User: Which surface does this minibinder cover? Its target is a BLOC-1-related complex subunit 6 C-terminal helix domain-containing protein from Mortierellaceae, possibly just one domain.

Target: MTIGNSIPIDVSLLEDMEQSALQLSSQLEALLSGIQANLQRAAAATLGSVKVYESTLVDGVCEQVKACVEQTTDLISRCDEMDKDMASVVAVAAQVRAIKQAVDILGSSLNKK

Starting binder: NIELTKKAVRVIQEFLDTAERRTELLMEASSMDPGSGESIETLEEAKRAMVKRNALLREYRTLVRIIKALS

Computed backbone of the complex, before any changes:
């Protein structure tokens, strides 16, 4: 191996890719698990608001209206968190696509040998 | 050992595809009406993609260890 700056495929490269995949997986799940939890809470808040509205006609209006306002405020806050995170998710998704393309080229080199 | 290396590359490729799939599913779910049947199903599919991605990473790690032991 004397010729150039080509990427040799050996165990060290596979280990480097392992560490990169571990790091990518950890970073993605830190973002995506928060987004998934916020979406699930938004669904629950939506369903809970319907139930609070129904019970307002039977009980004191003050407490049920407060619960609805709190659920709505929580939903708005979680949507705001998601908006801030979505630019990071789009950027990381672009990185995943670029890495995938590079790995595909590497795999093609293996098949030629 | 070249065949094992080829398999390892295929597994990491599928790991990356599945990581992309989970990200896409969560972005799709974020544009849906909360609590709709479509939103709930999309979130479940995203969870399945996460489980598959993690399994592929474990498989890749096992393959790397085998290849290292044979080298």

Model: It covers a long, largely hydrophobic helical surface bordered by charged residues, using two helices joined by a loop. All structures here, and all gains, losses and ties, are computed rather than measured. Each trial alters the best design so far, called the template.

User: The first trial pairs S30L with R53L. Binder Ser30, in helix 1, touches target Leu39, while Arg53, in helix 2, forms a salt bridge with target Glu29. Should I expect a boost in binding?

Model: Yes, a boost is predicted, and both mutations enter the template. Leu30 nestles against target Ile35, Met82, Asp85 and Met86, while Leu53 only grazes target Leu28. Filling a mostly hydrophobic patch may outweigh the lost salt bridge, though neither mutation is tested alone.

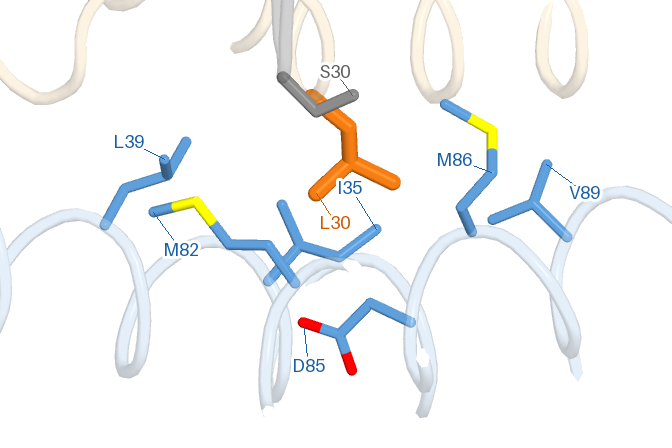
S30L near target Ile35, Leu39, Met82 and Met86, with the old side chain gray, the new one orange and target residues blue. Dashes in these pictures mark polar contacts in a single prediction; the discussion ignores those that don't recur across predictions.

User: Binder Lys6 rests on target Leu110, and Leu30 occupies that patch. Would the K6Q, L30R variant bind weaker than the template, or stronger?

Model: Far weaker, by prediction, so the template stands. The binder cannot be placed reliably, leaving its contacts unknown. Burying arginine's charge is a plausible cause, but K6Q may contribute.

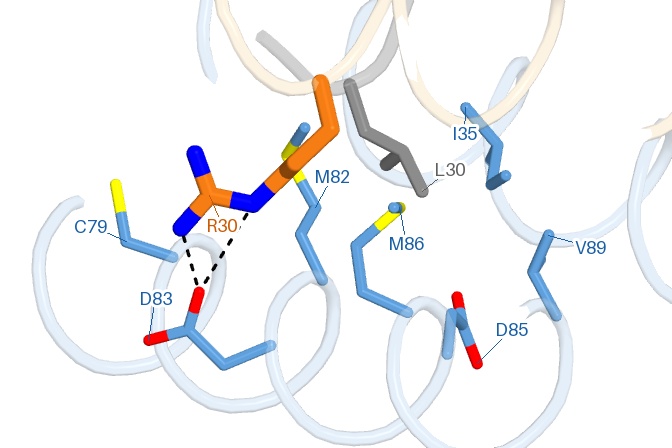
L30R with target Ile35, Met82, Asp85 and Met86.

User: L30D changes the same leucine, and M50R replaces a helix 2 methionine lying against target Ser25 and Glu29. Characterise their effect on binding.

Model: Unfavourable: predicted binding suffers, and neither is kept. Arg50 forms a salt bridge with target Glu29, but Asp30 retains only target Met86. A short, charged side chain probably suits that patch poorly.

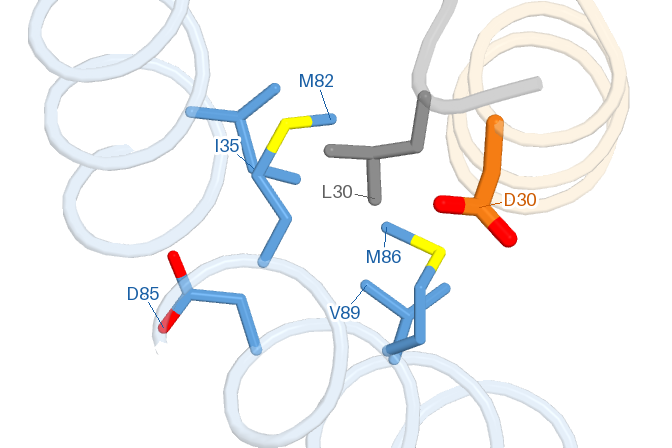
L30D with target Ile35, Met82, Asp85 and Met86.

User: Binder Phe15, in helix 1, touches target Ala21. Which better describes F15Y, a stronger binder than the template or a weaker one?

Model: Neither; it is predicted to bind about equally, so phenylalanine stays. Tyr15 hydrogen bonds to target Ser25 and the Ala21 backbone, while binder Asn54 loses its bond to that serine. The exchange may cancel out.

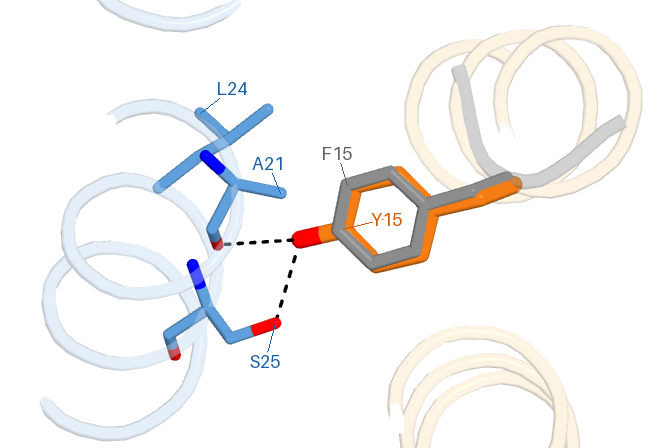
F15Y with target Ala21, Leu24 and Ser25.

User: Binder Ile12, in helix 1, scarcely reaches target Ala21 and Val103. Is I12Y worse at binding than the template?

Model: No, it is predicted to be better, and it becomes the template. Tyr12 lies against target Met17, Ala21 and Val103 and hydrogen bonds to the Met17 backbone. The ring probably fills space that isoleucine leaves open, while its hydroxyl finds a partner.

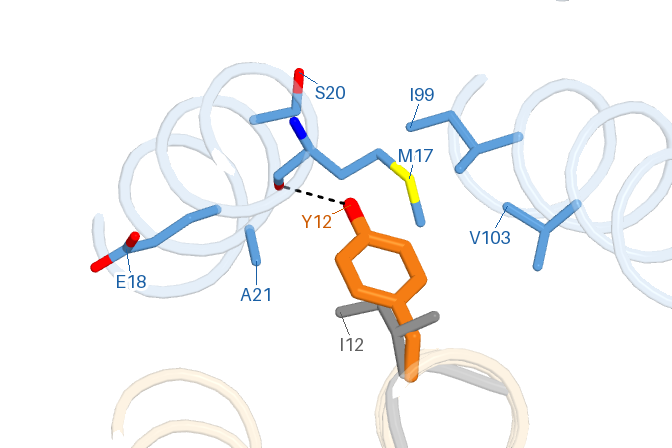
I12Y with target Met17, Ala21 and Val103.

User: In helix 2, binder Asn54 brushes target Ser25 and Glu29. Binder Tyr60 covers target Leu14, Met17 and Glu18, hydrogen bonding to the Leu14 backbone. Should I expect N54R with Y60F to boost binding?

Model: No, expect a decline; the template is unchanged. Arg54 gains a salt bridge to target Glu29, and Phe60 keeps the ring contacts but lacks the hydrogen bond. That loss may explain the decline, though the arginine could also carry a cost.

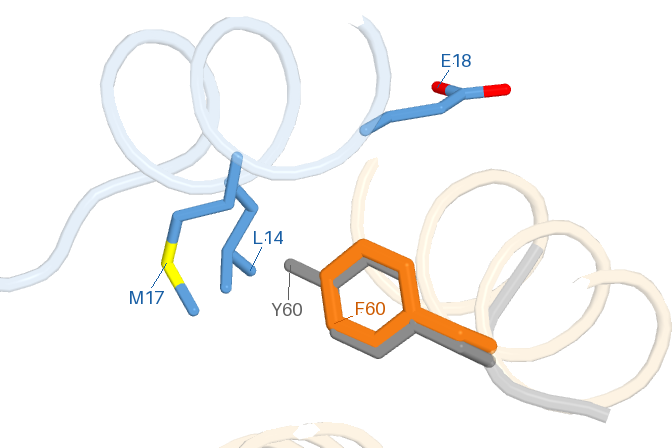
Y60F with target Leu14, Met17 and Glu18.

User: Binder Glu20 forms a salt bridge with target Lys100, and Leu30 touches target Ile35, Asp85 and Met86. Would E20P with L30F bind weaker or stronger?

Model: Weaker, the prediction says, so both are dropped. Phe30 still covers the patch, while Pro20 touches target Val96 without the salt bridge. Proline lacks the backbone hydrogen that helps hold a helix together, making it the likelier culprit.

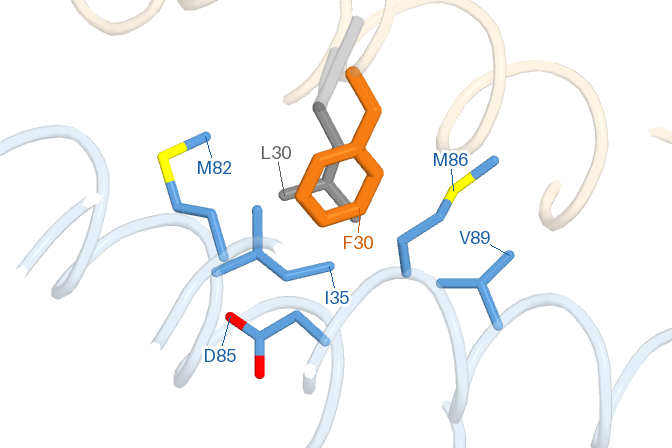
L30F with target Ile35, Met82, Asp85 and Met86.

User: Binder Leu16, midway along helix 1, sits against target Ile99, Lys100 and Val103. Characterise the effect of L16K.

Model: Very unfavourable: computed binding suffers greatly, and leucine stays. No trustworthy bound arrangement emerges. Presumably lysine's charge is poorly tolerated among hydrophobic side chains and beside target Lys100.

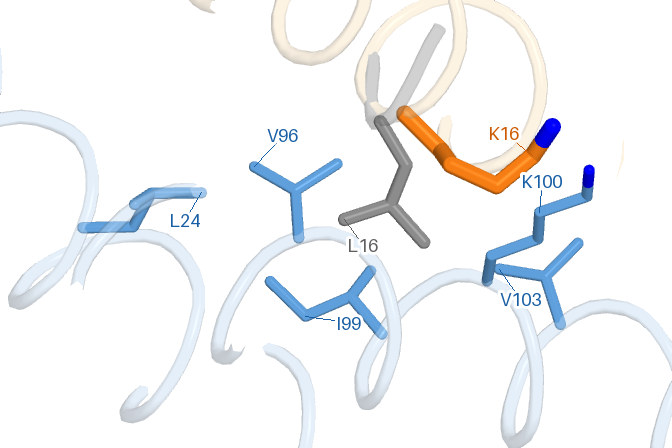
L16K with target Ile99, Lys100 and Val103.

User: Further along that helix, binder Met27 contacts target Met86 and Val89. Is M27R better described as a stronger binder or a weaker one?

Model: A much weaker one, as modelled, so it is set aside. Arg27 keeps those contacts but comes close to target Arg97. Charge repulsion and the loss of a hydrophobic side chain probably both hurt.

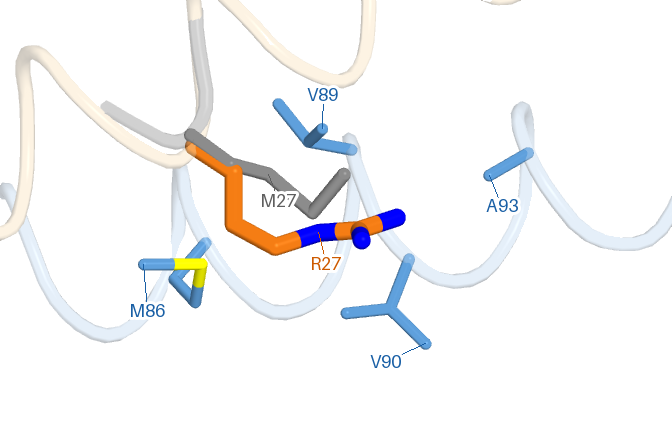
M27R with target Met86, Val89, Val90 and Ala93.

User: Binder Val9 touches target Leu110, and Val64, in helix 2, touches target Leu14. Is the V9M, V64A variant worse at binding?

Model: Yes, it is predicted to be worse, and both valines stay. Met9 shifts to target Met17, while Ala64 makes no consistent contact. Alanine may be too short, although either mutation could be responsible.

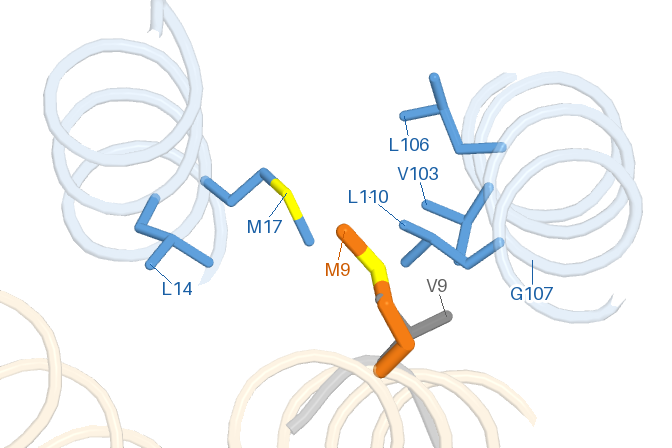
V9M with target Leu14, Met17 and Leu110.

User: In helix 1, binder Ile2 skims target Leu110, and Arg22 leans on target Leu32. Should I expect I2P with R22L to boost binding?

Model: Yes, expect a boost, and both join the template. Leu22 meets target Leu28, Pro2 has no lasting contact, and binder Thr5 and Met50 pick up target Ile9 and Leu32 respectively. Leucine plausibly suits this hydrophobic stretch, and proline is often tolerated at a helix's start, but their contributions cannot be separated.

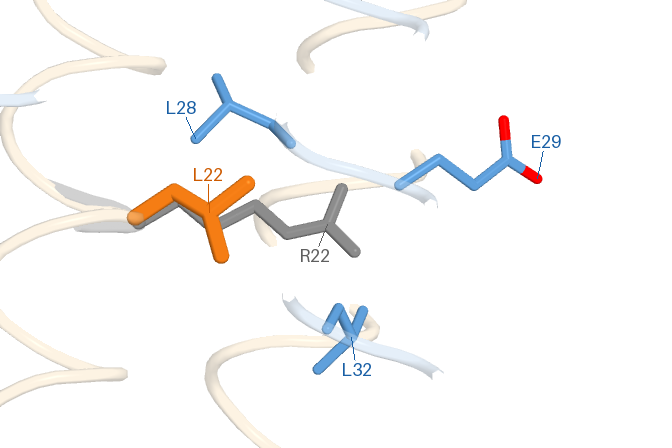
R22L with target Leu28, Glu29 and Leu32.

User: Binder Lys47 hydrogen bonds to target Gln36, and Met50 spans target Ser25, Leu28, Glu29 and Leu32. Would K47R with M50L bind weaker or stronger?

Model: Probably neither; predicted binding is roughly equal, and the template holds. Arg47 keeps the hydrogen bond and adds target Leu32, while Leu50 retains only target Glu29 and Leu32. The gain and loss may balance.

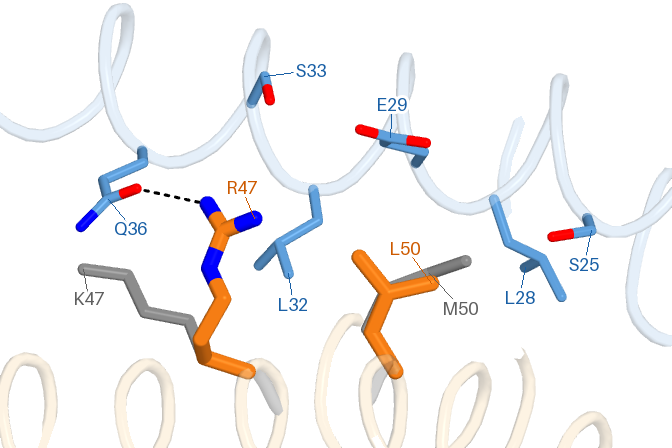
M50L and K47R with target Glu29, Leu32 and Gln36.

User: Binder Tyr12 contacts target Met17, Ala21 and Val103. Binder Lys68, near the end of helix 2, touches target Val11 and forms a salt bridge with target Glu15. Characterise Y12T with K68F.

Model: Strongly unfavourable: predicted binding falls sharply, and neither is kept. Thr12 loses target Ala21 and the backbone hydrogen bond, while Phe68 keeps target Val11 without the salt bridge. Given the earlier gain from I12Y alone, losing tyrosine is probably the larger cost.

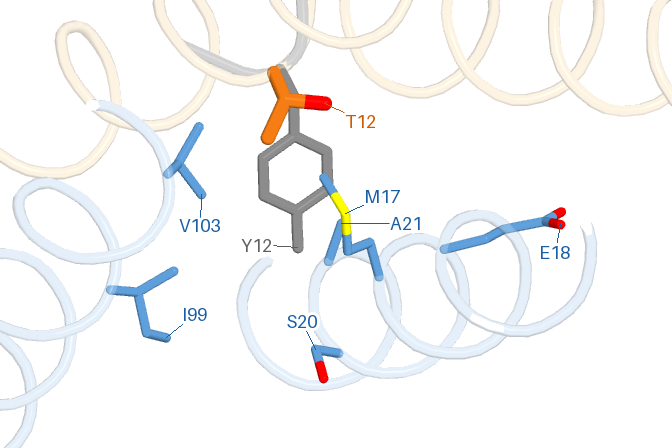
Y12T with target Met17, Ala21 and Val103.

User: Binder Gly35, in the loop, just reaches target Ala43, and Val64 rests on target Leu14. Which describes G35I with V64W, a stronger binder or a weaker one?

Model: A weaker one, by prediction, so the template remains. Ile35 settles against target Ala43, and Trp64 spreads over target Leu14, Glu15 and Glu18. However, binder Pro34, Tyr60 and Lys68 each lose packing, suggesting that the added bulk displaces neighbours.

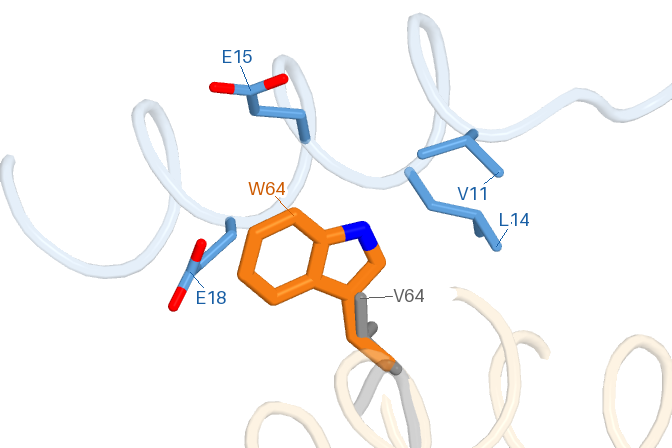
V64W with target Val11, Leu14, Glu15 and Glu18.

User: Binder Leu53 lightly contacts target Ser25 and Leu28, and Lys68 engages target Val11 and Glu15. Is L53I with K68L worse at binding?

Model: No, it is computed to be about equivalent, and the template stays. Ile53 remains marginal, and Leu68 keeps target Val11 but gives up the salt bridge, which therefore seems dispensable.

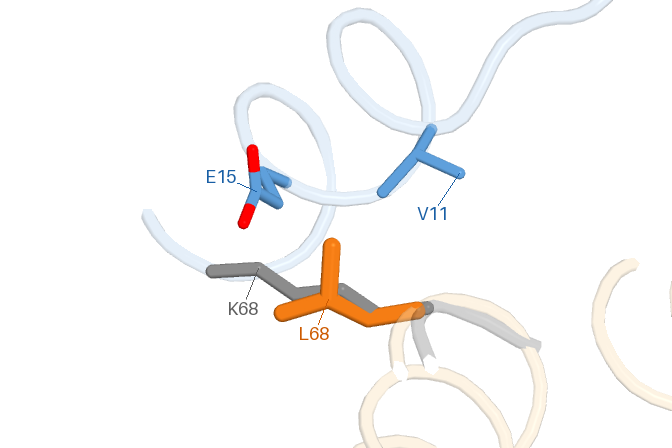
K68L with target Val11 and Glu15.

User: Binder Leu22 lies against target Leu28. Should I expect L22I to boost binding?

Model: No, expect essentially no change, so leucine stays. Ile22 also meets target Leu28, while binder Thr23 and Lys47 gain contacts without evident benefit. Either hydrophobic isomer seems to serve.

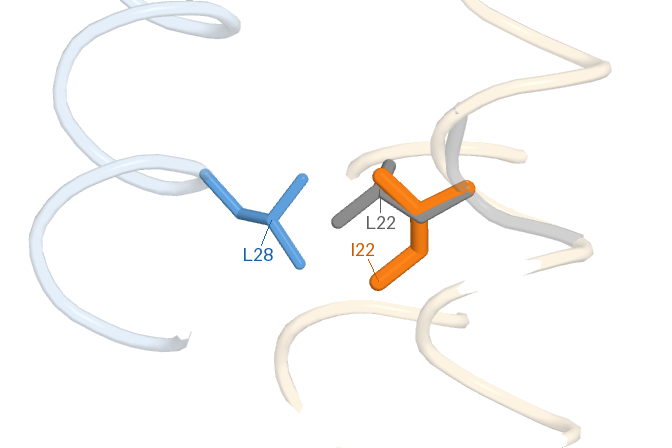
L22I with target Leu28.

User: L22V shortens that same residue, and L26P replaces a helix 1 leucine touching target Leu32, Ile35 and Val89. Would this variant bind weaker or stronger?

Model: Weaker is the prediction, and neither carries forward. Val22 touches target Leu28 and Leu32, while Pro26 loses target Val89. Contacts appear elsewhere, but proline may distort the helix; valine's own effect is unresolved.

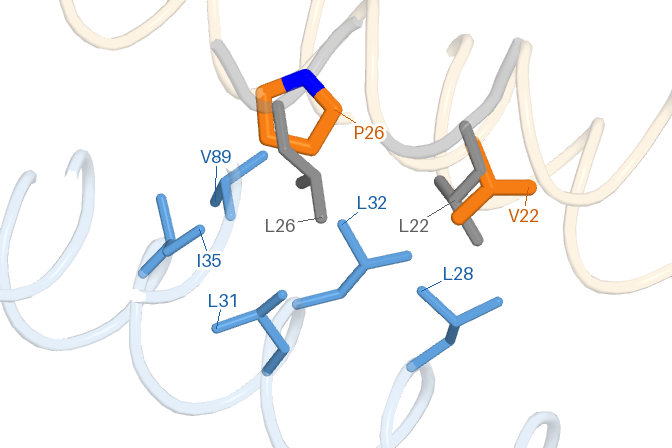
L26P and L22V with target Leu28, Leu32, Ile35 and Val89.

User: Binder Met50 covers target Ser25, Leu28, Glu29 and Leu32, and Lys68 meets target Val11 and Glu15. Characterise M50V with K68R.

Model: Neutral: predicted binding is about the same, so the template is retained. Arg68 preserves lysine's contacts, while Val50 keeps only target Glu29. Methionine's reach may matter little, or new contacts from binder Val64 and Ile67 may compensate.

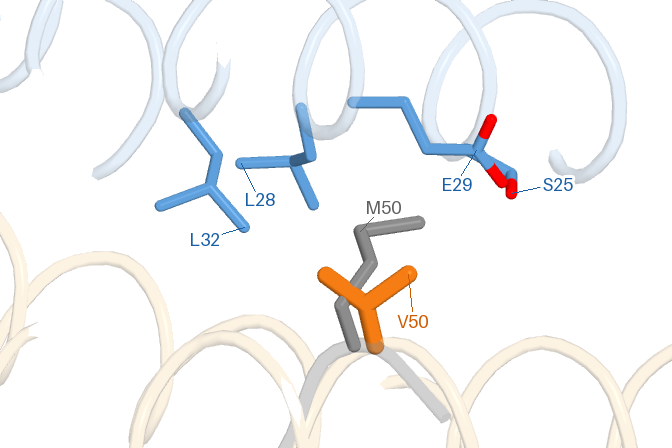
M50V with target Ser25, Leu28, Glu29 and Leu32.

User: Binder Leu30 sits among target Ile35, Met82, Asp85 and Met86, and Tyr60 against target Leu14, Met17 and Glu18. Does L30F with Y60N make a stronger binder or a weaker one?

Model: A far weaker one, as computed, and it is not adopted. Phe30 keeps leucine's partners, but Asn60 only grazes target Glu18, and binder Tyr12 loses its bond to the target backbone. Removing the ring at position 60 probably matters, though Phe30, seen only in losing pairs, may share the blame.

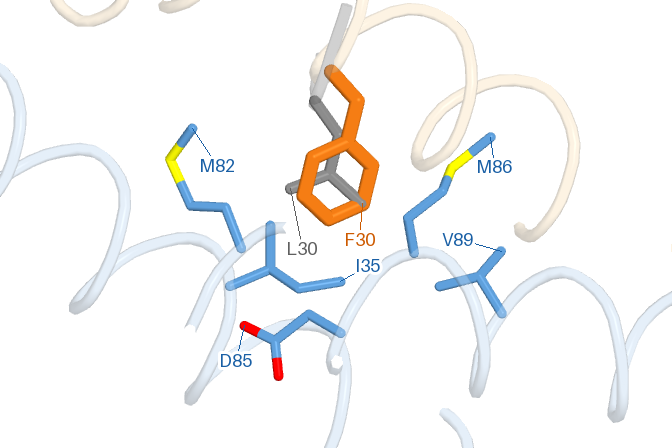
L30F with target Ile35, Met82, Met86 and Val89.

User: Which design ranks best overall?

Model: The one carrying I2P, I12Y, R22L, S30L and R53L. It is predicted to bind far better than the start, with a confidently modelled interface.

Its sequence: NPELTKKAVRVYQEFLDTAERLTELLMEALSMDPGSGESIETLEEAKRAMVKLNALLREYRTLVRIIKALS

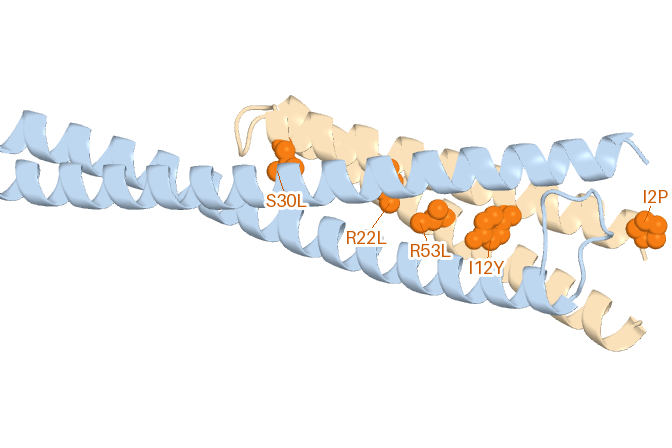
The whole final complex, with the target pale blue, the binder pale orange and side chains that differ from the start as orange spheres.

User: What does this target want from a binder?

Model: The predictions favour hydrophobic side chains along helix 1: Leu16 against target Ile99 and Val103, and Met27 against target Met86 and Val89. Paired mutations also point to leucine at binder positions 26 and 30, near target Ile35, and at 22, against target Leu28, where isoleucine does about as well. Tyrosine is favoured at binder position 12 and probably 60, combining ring packing with a hydrogen bond to the target backbone. A modest hydrophobic residue such as valine appears to suit position 64.

Binder positions 47, 50, 53 and 68 look more tolerant, and 15 accepts phenylalanine or tyrosine. The predictions argue against charge at binder positions 16, 27 and probably 30, proline inside helix 1, and shrinking either tyrosine. They favour preserving the hydrophobic fit and the bonds to the target backbone over adding salt bridges to target Glu29.